# Tuning a minibinder against a PepSY-like domain protein

The target is a putative beta-lactamase-inhibitor-like PepSY-like domain-containing protein from Flavobacteriaceae.

Target sequence: MKTKIFLAIALLIAAISASAQKKIEVTELPKPAQEFLKKHFSHTLIEKAQKDPEHGEKGYEVKLKDGTEVEFWKDGSYREVDGGDKPIPTDFIPDNIKAYVAKNHPNEKITHIDYGHKDLDVDLTNKIDLEFTKDGKILKDKKNNVKN

Starting binder sequence: SEQETIRKAKNGASQYFRDNKPEGKAVTEDENVDNAIWVFANLAGEMLSQAERERLARIFRPLLAPVLAE

Predicted starting complex, target first:
């Protein structure tokens, strides 16, 4: 058995034993959030997680080792995925939003999606900010003179 | 010791399975074990090779059935 496997096993024991009194660990995330991260971000690991993000709602903030930040609602559904300057996985993004971007911004990729209180914001690799209704209808696209 | 570490790891994996029983949905034994391995990788802070994942699966899989029967 390799040394890394023994280290991983020992760390799991310690984390389980102490999880009630330490910073939030992966096991303390809601199950839907764990499933989301495992499904869409299997290429990286969690760098840190915390409860009660600064956005005024009790949810979860996760920083990944590849630099991606993911925020979840209290129930574990995602609220925000922020890749910074780099593209994010898009399997969780509504098809109509992906279709709009492919048609109207064919040379760009999505780097950020944020479900705001009223609207849904999408950022692209060229720093254009798109705004959609929660049903996915375009509200704002400065490059194509859309403002509804 | 290595033997003590393995014993503690088996107890911890059993506790993990107990705390993470499926809700309202059938989850395969393979899926449960795979989830536990993903959690281990994150707690260890290291990506696991295929051989390492298979080794952990052989350690964890026998622990699942007793926990689900509780």
């Amino acid at each position: 058995m390799k040394t890394k496997i023994f280290l991983a096993i020992a760390l799991l024991i310690a984390a389980i034993s102490a999880s009630a009194q330490k910073k939030i660990e992966v096991t303390e995330l809601p199950k839907p959030a764990q499933e989301f991260l495992k499904k869409h971000f299997s290429h990286t690991l969690i760098e840190k997680a915390q409860k009660d993000p600064e956005h005024g709602e009790k949810g979860y903030e996760v920083k990944l080792k590849d630099g991606t930040e993911v925020e979840f609602w209290k129930d574990g559904s995602y609220r925000e995925v922020d890749g910074g300057d780099k593209p994010i996985p898009t399997d969780f993004i509504p098809d109509n939003i992906k279709a709009y971007v492919a048609k109207n911004h064919p040379n760009e990729k999505i780097t950020h999606i944020d479900y705001g209180h009223k609207d849904l914001d999408v950022d692209l690799t060229n720093k254009i900010d798109l705004e959609f209704t929660k049903d996915g209808k375009i509200l704002k696209d400065k490059k194509n003179n859309v403002k509804n | 010791s290595e033997q003590e570490t393995i014993r503690k790891a088996k107890n911890g994996a059993s506790q993990y399975f107990r705390d993470n029983k499926p809700e309202g949905k059938a989850v395969t034994e393979d899926e449960n074990v795979d989830n536990a391995i993903w959690v281990f990788a994150n707690l260890a802070g290291e990506m696991l090779s295929q051989a390492e994942r298979e080794r952990l699966a052989r350690i964890f899989r026998p622990l699942l059935a007793p926990v689900l029967a509780e």

All structures and binding effects here are computed estimates that only experiments could confirm.

## The binder's first helix

Is Asn20Glu, in the binder's first helix, deleterious to binding? No, it is predicted to be advantageous. Asn20 only grazes target Lys31, and Glu20 makes no lasting contact. The binder shifts, however, so that its Lys8 forms a salt bridge with target Glu25 and its Tyr16 rests against target Lys31. The gain may come from this repositioning, and the variant becomes the running best.

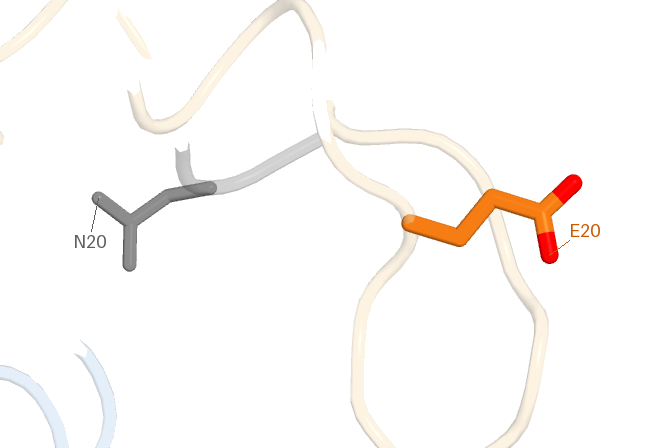
Asn20Glu, with the old binder laid onto the new pose and no target residue close enough to draw; close-ups show old side chains in gray, new ones in orange and target residues in blue. Only one of the repeated predictions is pictured each time, with dashes for its possible hydrogen bonds; the text follows the consensus of the predictions, so the two can differ.

## The surface around target Val26 and the binder's periphery

Does Val39Phe, in the second helix, reduce the binder's affinity? Yes, predicted affinity falls sharply. Val39 sits just within reach of target Val26, Thr27 and Gln34, whereas the Phe39 variant cannot be placed reliably on the target. The larger ring may be hard to accommodate in this version of the binder.

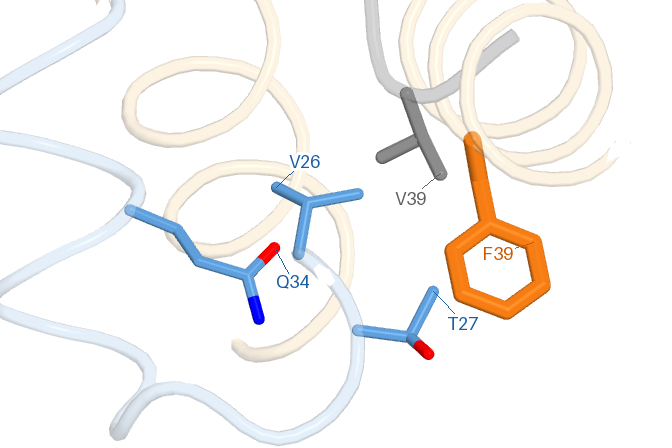
Val39Phe laid onto the earlier pose, with target Val26, Thr27 and Gln34.

Would the binder bind better or worse after Asn42Phe, one turn along the same helix? Much worse, according to the prediction. Asn42 lies against target Val26 and Ile46 and hydrogen-bonds to the backbone of Ile46. A phenylalanine side chain is bulkier and cannot make that bond, which may be why no convincing complex emerges.

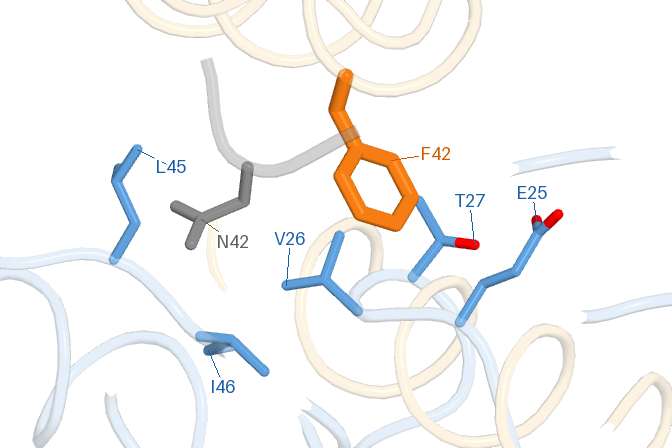
Asn42Phe laid onto the earlier pose, with target Glu25, Val26, Thr27, Leu45 and Ile46.

Should Glu2Asp, at the start of the binder's first helix, be avoided? Yes, modelled binding drops steeply. Glu2 has no stable contact with the target and aspartate keeps its charge, yet the variant has no dependable placement. The contacts do not explain this result.

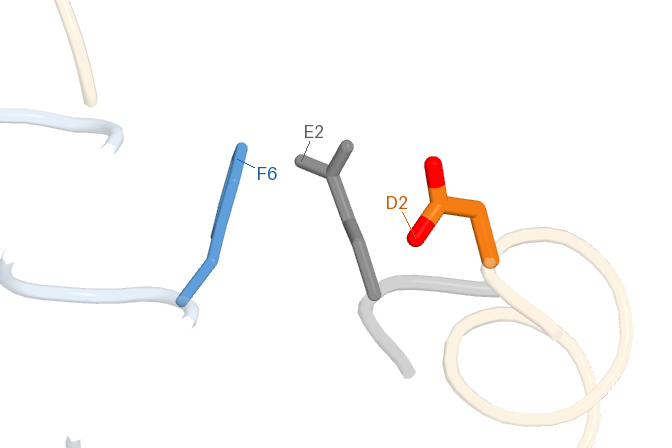
Glu2Asp laid onto the earlier pose, with target Phe6.

If you tried Asp19Thr, Val39Phe and Arg53Lys together, one in each binder helix, what would you anticipate? The prediction is a large decline. Beforehand, Asp19 forms a salt bridge with target Lys31, Val39 skims the surface around target Val26, and Arg53 has no regular partner. Afterward the binding geometry is uncertain. Removing the charge at position 19 could hurt, but Val39Phe alone is already very costly in this background, so the other substitutions cannot be judged. The running best still carries only Asn20Glu.

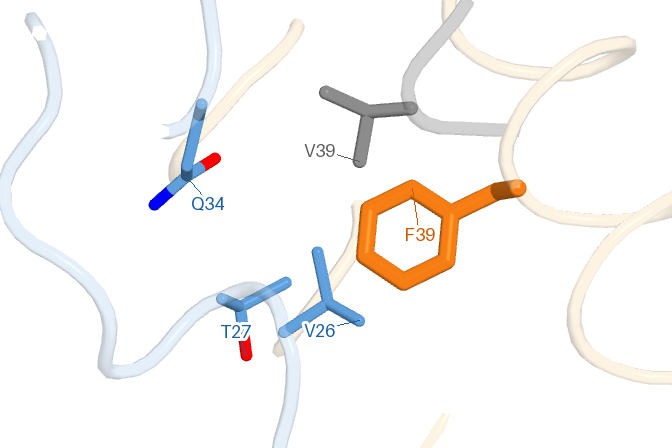
Val39Phe with target Val26, Thr27 and Gln34.

## The target helix from Lys31 to Lys38

Is combining Glu20Ser in the binder's first helix with Asn32Leu and Asn35Met in its second deleterious to binding? No, it is predicted to be highly advantageous. Ser20 brushes target Lys31, which Glu20 does not steadily touch, and position 32 has no lasting contact before or after. Met35 still lies against target Lys38 but gives up the hydrogen bond made by Asn35; its flexible, nonpolar side chain may suit the lysine's hydrocarbon stem.

Elsewhere, binder Glu23 gains a salt bridge with target Lys31, and binder Lys25 comes near that same positive charge. The salt bridges from binder Lys8 to target Glu25 and from binder Asp34 to target Lys38 disappear. This trial cannot divide the credit among the three substitutions, and all enter the running best.

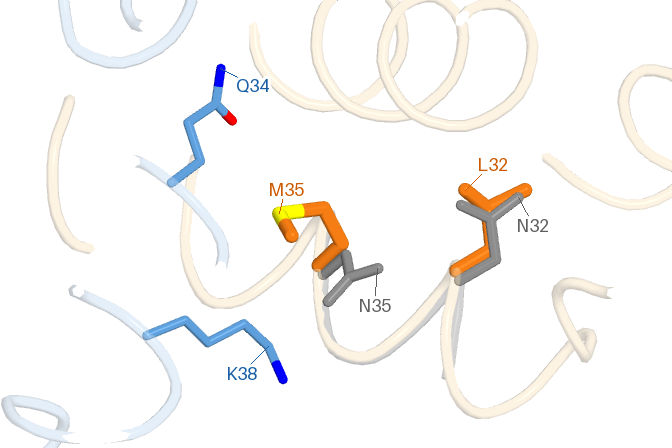
Asn35Met and Asn32Leu with target Gln34 and Lys38.

Does Tyr16His, in the first helix, reduce the binder's affinity? Yes, it lowers the computed affinity. Both side chains rest against target Lys31 and Glu35 and hydrogen-bond to Glu35, and the variant even loses the close approach of binder Lys25 to target Lys31. The contacts offer no clear cause, though the smaller ring may cover this surface less well. Tyr16 stays.

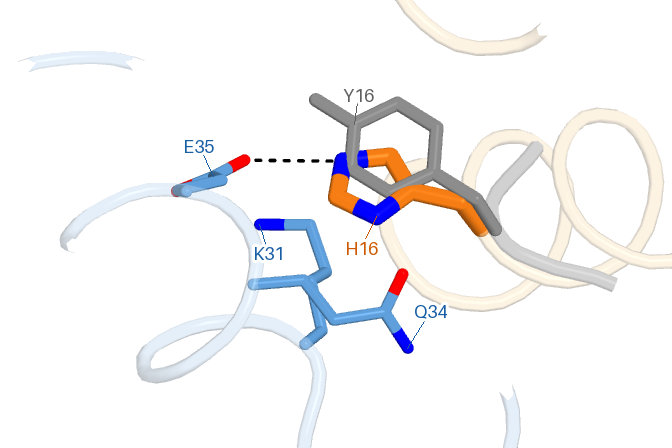
Tyr16His with target Lys31, Gln34 and Glu35.

Would the binder bind better or worse after Val39Phe, now made on the current running best? Better, the prediction says. Where valine scarcely reaches target Val26, Thr27 and Gln34, the aromatic ring settles against them, plausibly filling space that valine leaves open. The same substitution does badly before Glu20Ser, Asn32Leu and Asn35Met arrive, so that group seems to provide a setting in which the ring fits. Phe39 joins the running best.

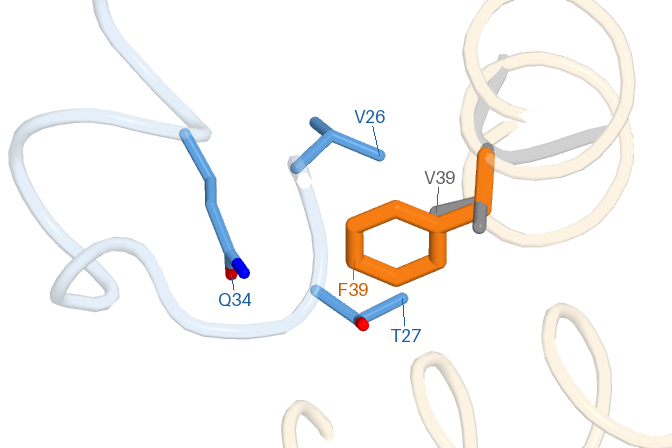
Val39Phe beside target Val26, Thr27 and Gln34.

Should the binder combination of Ser20Asp, Phe39Val and Ala41Val be avoided? Yes, predicted binding drops a long way. In the running best, Ser20 grazes target Lys31, Phe39 covers the patch around target Val26, and Ala41 in the second helix just reaches target Leu45. The variant has no trustworthy bound arrangement. Losing the ring probably contributes, while the effects of the new charge at 20 and the branched side chain at 41 cannot be separated. None is kept.

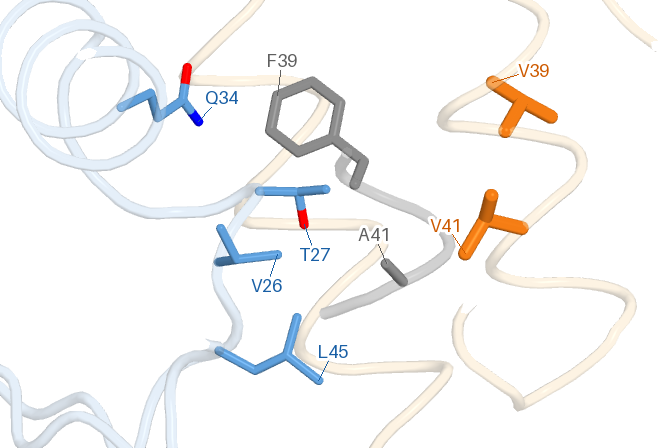
Phe39Val and Ala41Val laid onto the earlier pose, with target Val26, Thr27, Gln34 and Leu45.

## The binder loop beside target Leu45

If you tried Met47Thr, in the loop after the binder's second helix, what outcome would you anticipate? Essentially no change in predicted binding. Met47 lies along target His43, Thr44 and Leu45, whereas the shorter threonine only brushes Leu45. Binder Asp34 regains its salt bridge with target Lys38, which may compensate, or the loop contacts may simply contribute little. The running best keeps Met47.

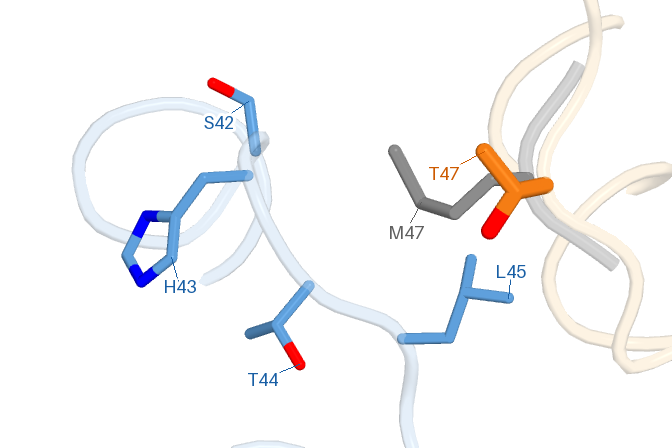
Met47Thr with target Ser42, His43, Thr44 and Leu45.

Is Met47Leu, at the same binder position, deleterious to binding? No, it is computed to be about neutral. Leucine remains against target Thr44 and Leu45 but loses His43. Together with the threonine result, this suggests that reaching His43 is not essential. Met47 again stays.

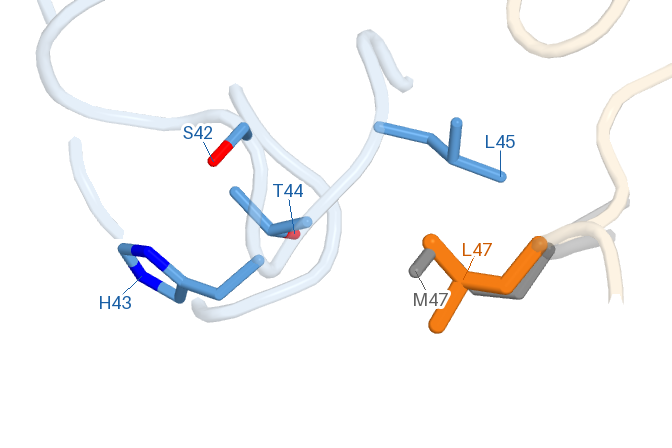
Met47Leu with target Ser42, His43, Thr44 and Leu45.

Does Gly45Tyr, in the same loop, reduce the binder's affinity? Yes, the expected loss is large. Gly45 hydrogen-bonds through its backbone to target Lys65, and with tyrosine there the binder finds no well-defined position. Glycine allows close approaches and backbone angles that other residues resist, so a large side chain may disrupt this turn.

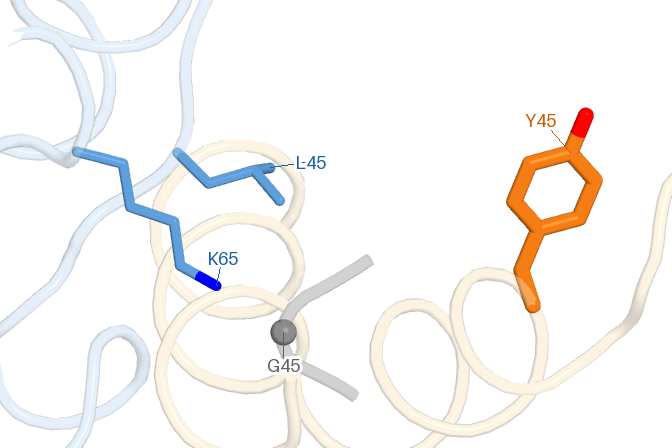
Gly45Tyr laid onto the earlier pose, with target Leu45 and Lys65.

## The charged patch at target Lys31 and Glu35

Would the binder bind better or worse after Ser20Glu, back in its first helix? Worse, as modelled. Serine only grazes target Lys31, while glutamate lies against it and forms a salt bridge. But Glu20 also approaches the negative charge of target Glu35, and binder Glu23 loses its own bridge to Lys31. The substitution seems to trade one salt bridge for another while adding repulsion. Glutamate's benefit in the first trial comes in a different background, where it makes neither of these contacts.

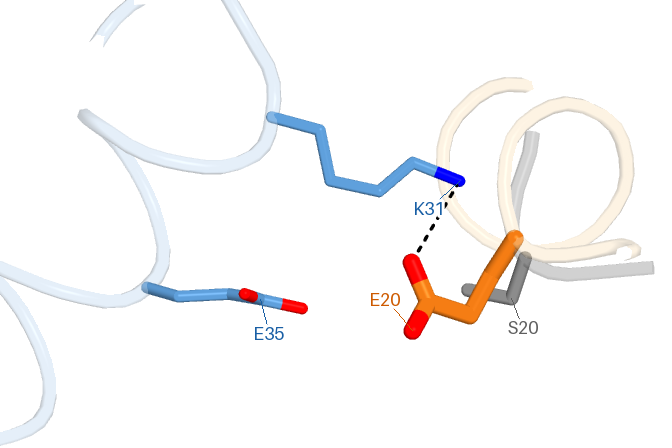
Ser20Glu with target Lys31 and Glu35.

Should Ser20Asn, which restores the binder's starting residue, be avoided? Not necessarily; predicted binding is about the same. Asn20 makes fuller contact with target Lys31 than serine does, binder Asp19 also settles against that lysine, and binder Asp34 pairs with target Lys38. These additions bring no clear benefit, suggesting that either small, uncharged polar residue serves here. The running best keeps Ser20.

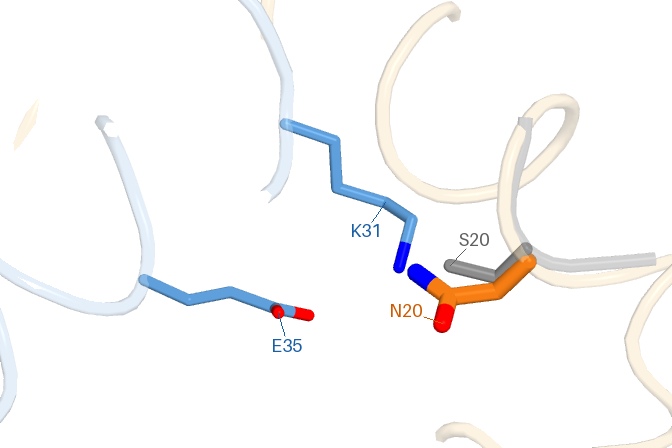
Ser20Asn with target Lys31 and Glu35.

## The end of the binder's second helix

If you tried Phe39Asp and Leu43Ala in the binder's second helix, with Gly45Ala in the following loop, what would you anticipate? A steep decline is predicted. Phe39 and Leu43 both lean on target Val26, Leu43 also meets target Glu25, and Gly45 bonds to target Lys65. The variant yields no reliable complex. Stripping away nonpolar surface, putting a charge beside Val26 and restricting the loop could each hurt, but this trial isolates none of them.

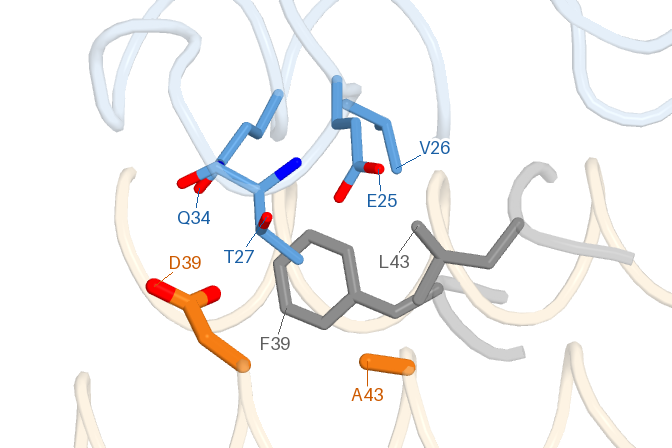
Phe39Asp and Leu43Ala laid onto the earlier pose, with target Glu25, Val26, Thr27 and Gln34.

Is Asn42Leu, in the same binder helix, deleterious to binding? Yes, severely so in the prediction. Asn42 fits against target Val26 and Ile46, whereas the leucine variant has no clear placement. Leucine is closer to asparagine in size than phenylalanine is, but likewise cannot hydrogen-bond through its side chain to the Ile46 backbone. The two results suggest that this polar link matters.

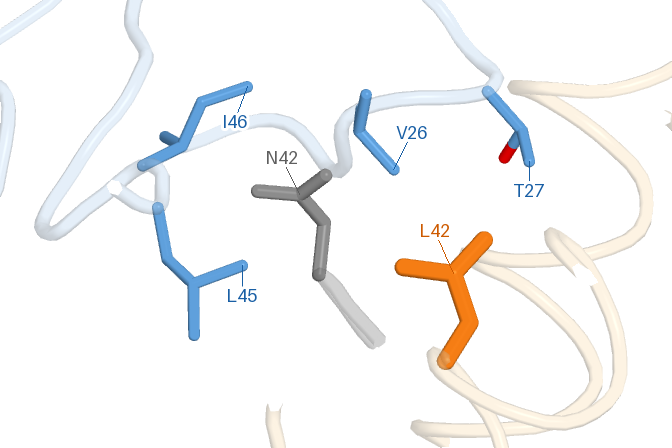
Asn42Leu laid onto the earlier pose, with target Val26, Thr27, Leu45 and Ile46.

## The interface as a whole

The best design overall carries Asn20Ser, Asn32Leu, Asn35Met and Val39Phe. Its interface is modelled with confidence, and it is predicted to bind far better than the starting binder.

Final binder sequence: SEQETIRKAKNGASQYFRDSKPEGKAVTEDELVDMAIWFFANLAGEMLSQAERERLARIFRPLLAPVLAE

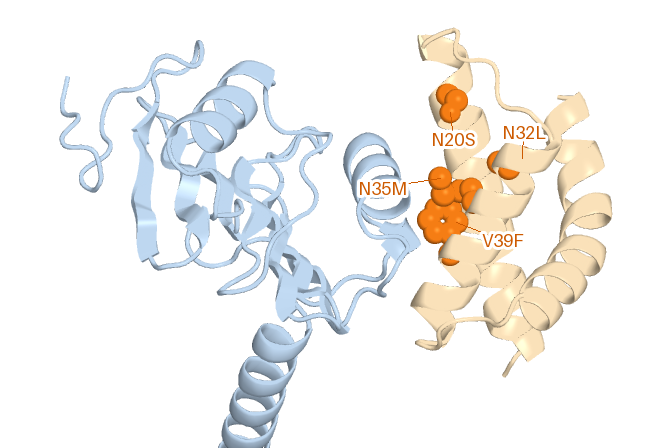
The whole final complex, with the target in pale blue, the binder in pale orange and side chains that differ from the start as orange spheres.

The predictions favor a binder whose second helix surrounds target Val26 with large nonpolar side chains: Trp38, Phe39 and Leu43. Trp38 also reaches target Gln34, Leu37 and Lys38, although no trial tests it. Phe39 is favored only in the design that already has Ser20, Leu32 and Met35, the last lying against target Lys38. Beside this cluster, the predictions favor asparagine at binder position 42, bonded to the backbone of target Ile46, and glycine at 45, bonded to target Lys65. Binder position 47 is more forgiving and accepts methionine, leucine or threonine.

Facing target Lys31 and Glu35, they favor tyrosine over histidine at binder position 16 and a small, uncharged polar residue at 20. In the final model, binder Lys8, Glu23 and Lys25 form salt bridges with target Glu25, Lys31 and Glu35, respectively. The predictions argue against adding glutamate at binder position 20 in this arrangement, against a nonpolar residue at 42 or a bulky one at 45, and, for reasons the contacts do not reveal, against Glu2Asp.